# Binding a strand edge and a helix face on a DUF6894 domain

A protein surface where a strand runs beside a helix poses two chemical problems at once. The strand offers backbone groups that need precisely aligned hydrogen bond partners, while the side chains around it form an uneven mix of oily and charged patches. Our target, a DUF6894 domain-containing protein from Microvirga, has such a site.

Target sequence: MVRYYFGIYEGSELVPDEEGSEFDSPEAAVHGAARAAAEIGTSQLVKGDLRDVVIEVRDERRQRVFTVTASMTIERHTPLSLVPHP

The binder is an 88-residue miniprotein that meets the site mainly through its first strand and its helix.

Starting design: SEEEIEDIITIIFSLSLPPPSVEIRIVKNGNKATIYWEDDGELVAKEFEIENLEDLLDVLLDVFDRLVAKLLKDFFAKKEEDDEDDDN

A model of the two together, with the target as the first chain:
């Protein structure tokens, strides 16, 4: 078990993770970060607030070992913009 | 308030080192949505009947979780092959 820390950026605001969580592997930690980023992003999407979610994964020495980004966009299209209408 | 409006939702997950990514695209038209993703280099499409965006996003998160798990398994398996620390 290794402890990792997830700093979450919503826009320019950092929400630090002072407690951390223990994981069996760096793969498990990154997977957890990716899921968290997607859950945050989809929650924001439901509210109509579309911002990138960035999670910095840091080890016990507080060194950033991975960065996870979830980017979500909504494009509103009429079918006419994709296929010309007669 | 008219028909013919499609919402395209694109989610891109990426790692900073190296840059593997997962991309899922959703095209919503009324109460029908299609989720697109890539599986082993092939585009996969799955159609759903939905009543609200929240239900669609639950399906999206399930697909995302599976794709990410697969991508990370491959990424870290490859990283272990490049690691020569096993030699004494």
């Amino acid at each position: 078990m290794v402890r990792y820390y997830f700093g979450i950026y919503e826009g320019s605001e950092l929400v630090p993770d002072e407690e951390g969580s223990e994981f069996d592997s760096p793969e498990a930690a990154v997977h957890g970060a990716a899921r968290a980023a997607a859950e945050i992003g989809t929650s924001q999407l439901v509210k109509g607030d579309l911002r990138d979610v960035v999670i910095e994964v840091r080890d016990e020495r507080r060194q950033r070992v991975f960065t996870v980004t979830a980017s979500m966009t909504i494009e509103r299209h009429t079918p006419l913009s994709l296929v010309p209408h007669p | 308030s008219e028909e013919e409006i499609e919402d395209i939702i694109t989610i891109i997950f990426s790692l900073s080192l190296p840059p593997p990514s997962v991309e899922i695209r959703i095209v919503k038209n009324g109460n029908k949505a299609t989720i697109y993703w890539e599986d082993d280099g092939e585009l996969v499409a799955k159609e759903f009947e939905i009543e609200n965006l929240e239900d669609l996003l639950d399906v999206l998160l399930d697909v995302f979780d599976r794709l990410v798990a697969k991508l990370l398994k491959d990424f870290f398996a490859k990283k272990e092959e490049d690691d020569e620390d096993d030699d004494n």

Each variant makes one substitution in the working design, meaning the best binder so far, and is compared with it. All structures and effects on binding here are computed, not measured.

## The helix end and the early strand

Suppose F to K at position 76, late in the binder's helix, is introduced. What happens to binding?

Prediction: It probably weakens a great deal. Binder F76 rests against target P26, E27 and F66, whereas lysine finds no lasting partner and the binder shifts. The aromatic ring seems to anchor this end in a way that a flexible, charged chain cannot.

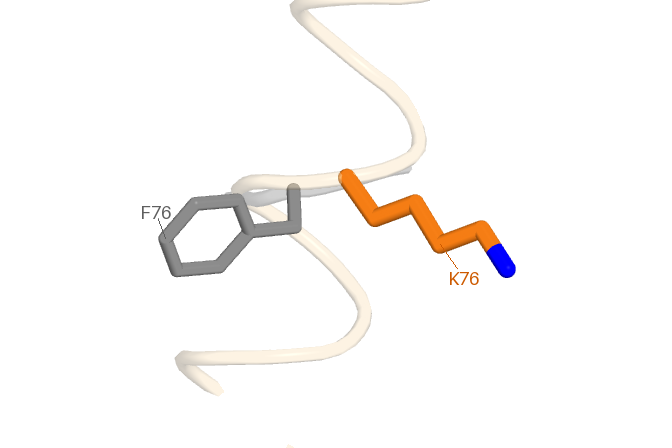
F to K at position 76, with the old side chain in gray and the new in orange; target residues, otherwise blue, are too distant to appear. The close-ups each come from a single predicted structure, whose polar contacts are dashed; only those that persist from model to model count as bonds in the text.

Is the variant with D to I at position 7, in the binder's strand, worse at binding than the working design?

Prediction: No, it is better. Aspartate touches target I74, while isoleucine reaches both I74 and L45, a plausible match of oily surfaces. The strand pairing also slides by two residues: binder E4 and E6 take over the backbone bonds to target H77 and E75 from binder E6 and I8. Either change may contribute, and I7 joins the working design.

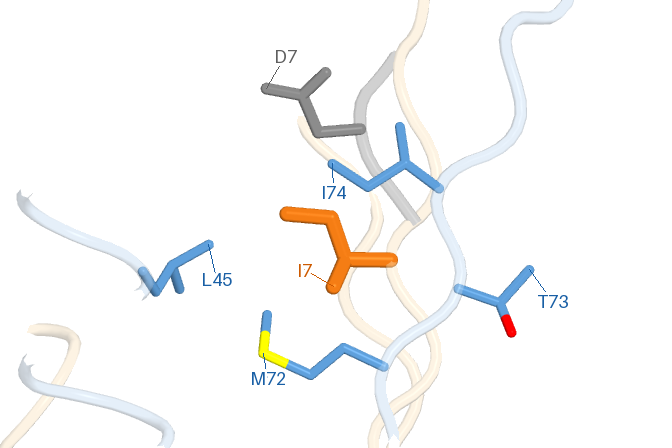
D to I at position 7, with target L45, M72, T73 and I74.

## The middle of the helix and strand

Does binding survive D to G at position 65, in the binder's helix, intact?

Prediction: No, it weakens sharply. Binder D65 makes a hydrogen bond to target H31 and a salt bridge to R35. With glycine, no reliable bound arrangement emerges. Losing those polar links is a likely cause, and glycine may also loosen the helix.

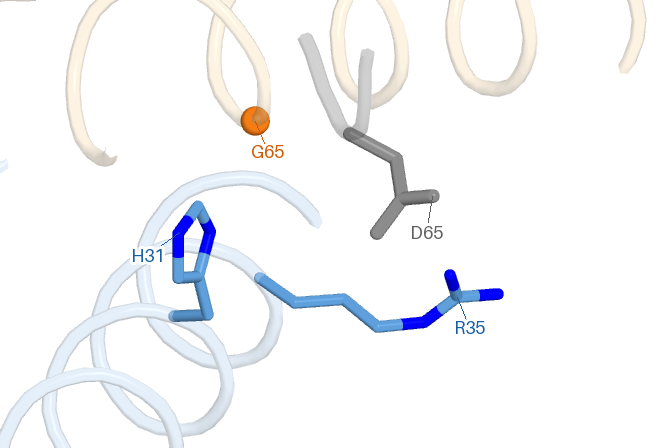
D to G at position 65, with target H31 and R35.

Should we expect I to T at position 9, in the binder's strand, to keep, gain or lose binding?

Prediction: It is likely to lose a lot. Isoleucine sits against target M72, but threonine only grazes I74. The binder moves, and its backbone bonds to target E75 and H77 from positions 6 and 4 disappear. A smaller, more polar side chain apparently cannot hold the strand in place.

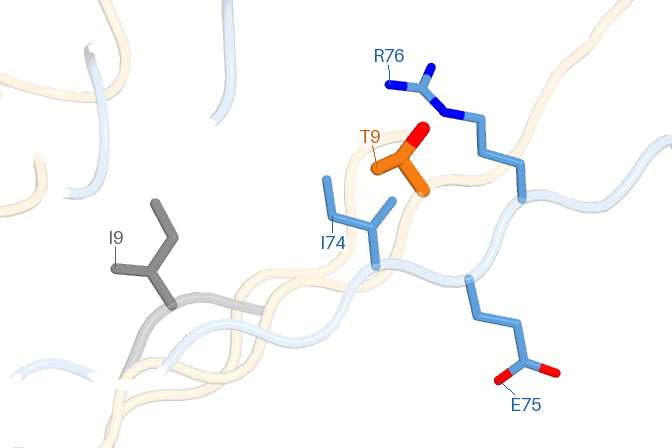
I to T at position 9, with target I74, E75 and R76.

Suppose the binder's strand takes I to F at position 11. How does binding respond?

Prediction: Probably with little change at all. Phenylalanine keeps isoleucine's contacts with target A38 and A70 and adds A37. These small alanines seem to leave room for a ring without rewarding it, and I11 stays.

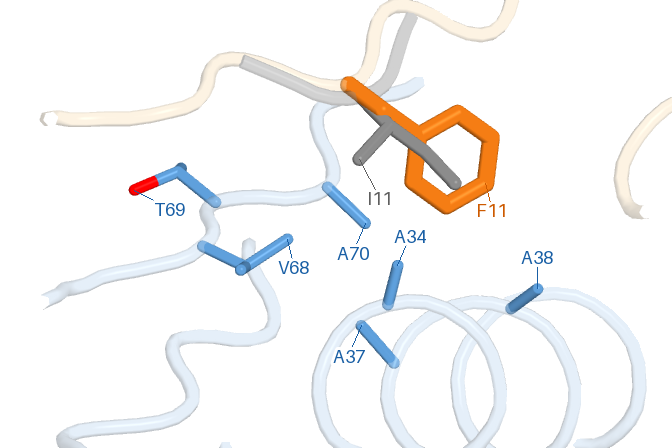
I to F at position 11, with target residues including A37, A38 and A70.

Is the variant with D to Y at position 65 a poorer binder than the working design?

Prediction: Yes, far poorer. Tyrosine leans on target H31, but the hydrogen bond to that residue and the salt bridge to R35 are gone. Added bulk appears to be no replacement for a negative charge facing arginine.

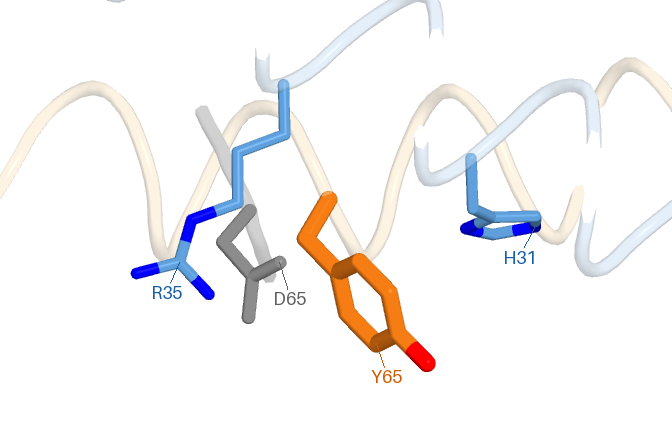
D to Y at position 65, with target H31 and R35.

## The loop after the strand

Does binding come through L to K at position 15, in the binder's loop, intact?

Prediction: No, it weakens. Leucine touches both V30 on the target's helix and F66 on its strand, while lysine retains only F66. A charged tip is probably a poor fit between these hydrophobic residues.

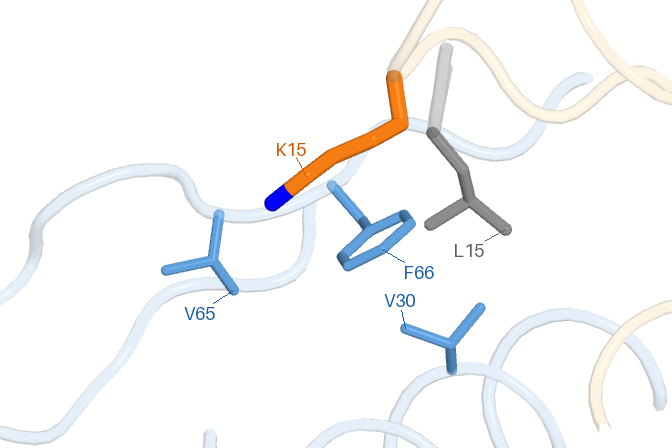
L to K at position 15, with target V30, V65 and F66.

Next door in the loop, is S to L at position 14 expected to keep, gain or lose binding?

Prediction: It is likely to gain. Leucine preserves the backbone pairing and packing with target T67, though it gives up serine's additional hydrogen bond to that residue's backbone. Farther away, binder E3 gains contact with target R76. Leucine may cover T67 better, but the contacts do not clearly explain the gain. L14 is carried forward alongside I7.

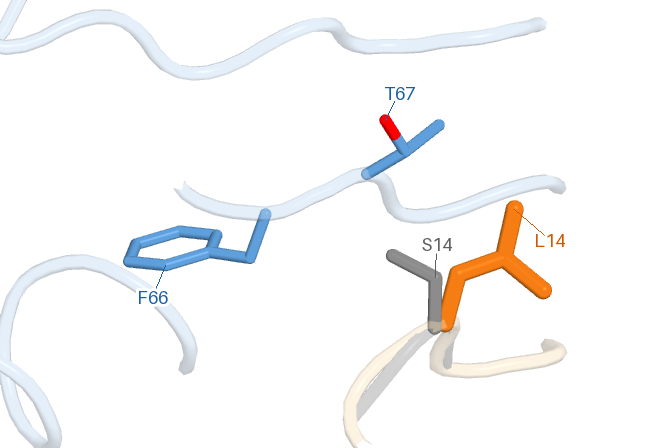
S to L at position 14, with target F66 and T67.

Suppose L to K at position 15 is made with L14 now in place. What happens to binding?

Prediction: It probably weakens severely. Lysine holds neither of leucine's contacts with target V30 and F66, and binder L14 stops packing against target T67. The substitution fares badly in both backgrounds, which suggests that this spot needs an oily side chain.

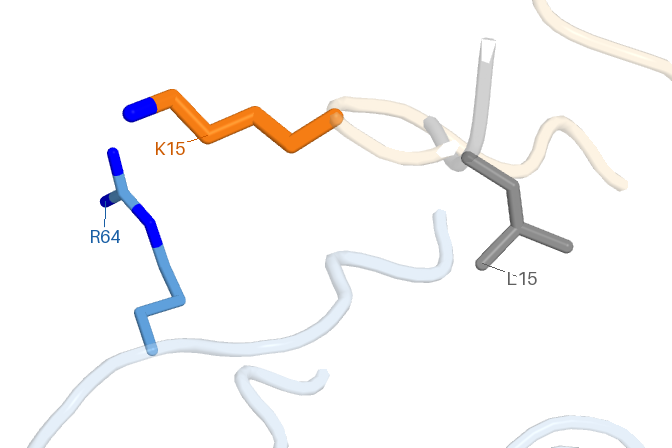
L to K at position 15, with target R64.

## Along the helix and strand

Does the variant with L to W at position 72, in the binder's helix, bind less well than the working design?

Prediction: Yes, much less well. Leucine lies against target V30 and H31, whereas tryptophan keeps only V30, and binder L57 also loses target V46. Both side chains are hydrophobic, so size or shape is the likelier problem.

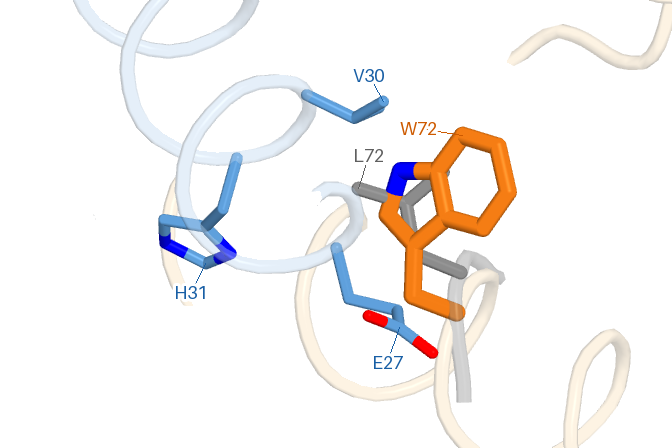
L to W at position 72, with target E27, V30 and H31.

Does binding survive I to T at position 12, in the binder's strand?

Prediction: Yes, essentially intact. Either residue pairs with target T69 through the backbone, so the side chain probably matters little here. Threonine is also branched near the backbone, as isoleucine is, a shape that suits strands. The working design retains I12.

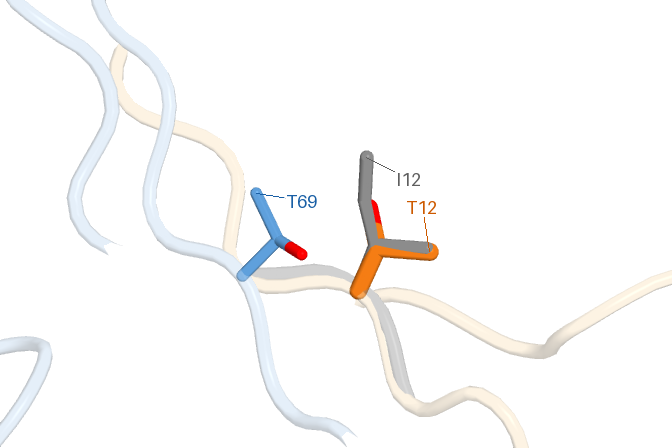
I to T at position 12, with target T69.

Would I to K at position 9, in the same strand, keep, gain or lose binding?

Prediction: It is likely to lose heavily. In the current design, isoleucine contacts target L45 and M72. Lysine touches only L45, and the binder adopts a different pose. Both threonine and lysine lose M72, pointing to a need for hydrophobic packing there.

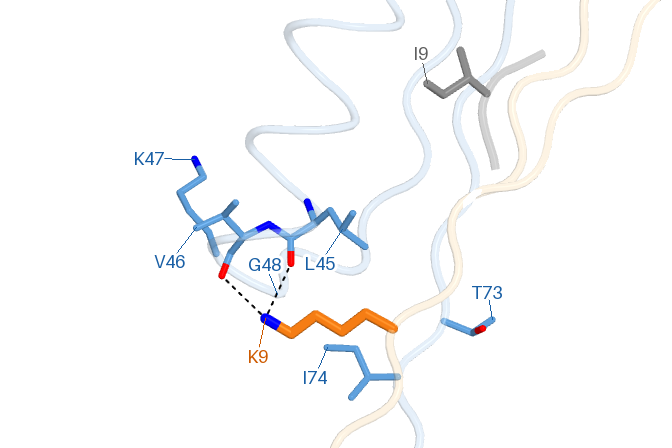
I to K at position 9, with target residues including L45, V46 and I74.

## The binder's N-terminal end

Suppose E to D at position 3 is introduced, just ahead of the binder's strand. What becomes of binding?

Prediction: It probably changes very little. The shorter aspartate keeps the salt bridge with target R76, trading packing against it for a hydrogen bond to target T78. Preserving the charge may be enough, and E3 remains.

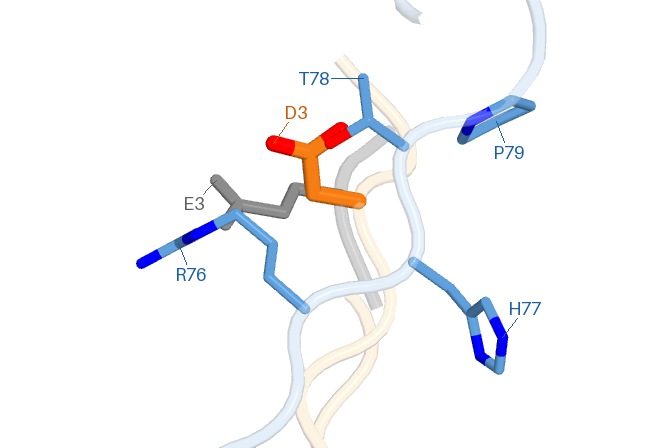
E to D at position 3, with target R76, H77, T78 and P79.

## Facing the center of the target's helix

Is D to Y at position 65, now in the design carrying L14, worse for binding?

Prediction: Yes, it is worse. This time tyrosine lies against target R35 and forms a hydrogen bond to E39, replacing aspartate's polar links to H31 and R35. Binder V68 also loses target H31. The penalty is smaller than in the earlier background, perhaps because the new contacts partly compensate.

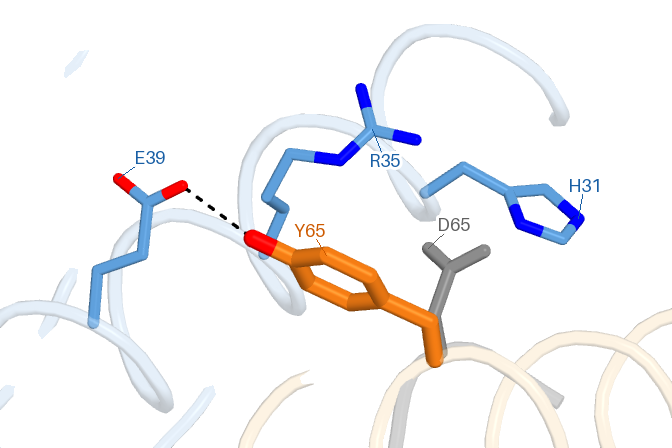
D to Y at position 65, with target H31, R35 and E39.

Does binding stay intact with D to F at position 65?

Prediction: No, it weakens. Phenylalanine settles against target R35 and E39, but its ring can supply neither the hydrogen bond to H31 nor the salt bridge. Glycine, tyrosine and phenylalanine all forfeit these links and all fall short, which supports a specific role for aspartate.

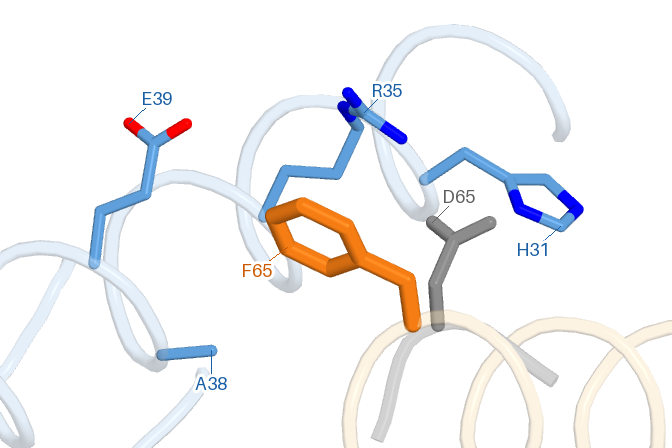
D to F at position 65, with target H31, R35, A38 and E39.

Is I to V at position 11, in the binder's strand, likely to keep, gain or lose binding?

Prediction: It is likely to lose binding. Isoleucine reaches A38 on the target's helix, while the shorter valine touches A70 on its strand instead, and binder I9 loses target L45. Since phenylalanine keeps A38 and is tolerated in the earlier background, reach seems to matter here.

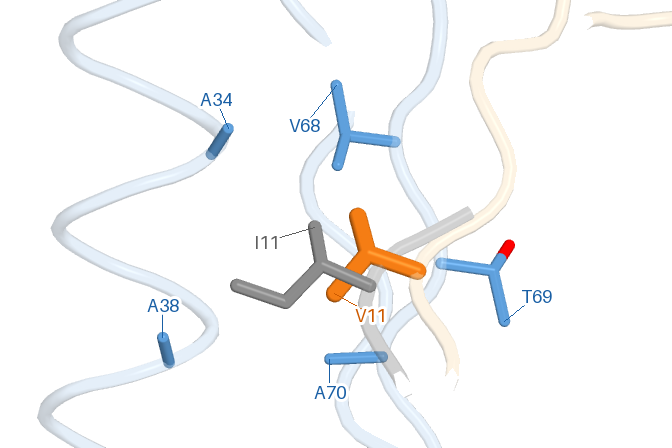
I to V at position 11, with target residues including A34, A38 and A70.

## What this target wants

The best design combines D to I at position 7 with S to L at position 14. It is predicted to bind far better than the starting design, with a confidently modelled interface.

Final design: SEEEIEIIITIIFLLSLPPPSVEIRIVKNGNKATIYWEDDGELVAKEFEIENLEDLLDVLLDVFDRLVAKLLKDFFAKKEEDDEDDDN

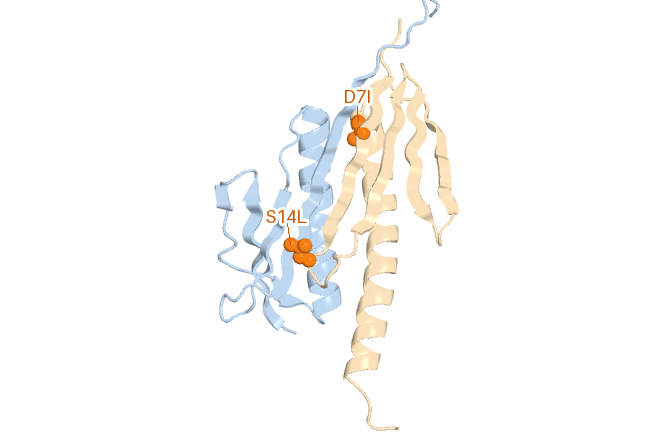
The final complex, with the target in pale blue, the binder in pale orange and the substituted side chains I7 and L14 as orange spheres.

The predictions favor a binder whose backbone pairs with the target from T67 to H77, supported by hydrophobic side chains that reach toward the target's helix. Binder I7 and I9 cover target L45, M72 and I74, while binder F13 and L15 meet the patch around target V30. Position 11 seems to need at least isoleucine's reach, and leucine is preferred over serine at 14. Positions 3 and 12 accept the modest changes tried.

On the binder's helix, the predictions favor aspartate at 65, facing target H31 and R35, leucine at 72, against target V30 and H31, and phenylalanine at 76, beside target P26 and E27. They argue against lysine at 9, 15 or 76, threonine at 9, valine at 11, tryptophan at 72, and glycine or an aromatic ring at 65. The favored binder is oily and closely fitted along its contact face, with an acidic side chain where the target presents H31 and R35.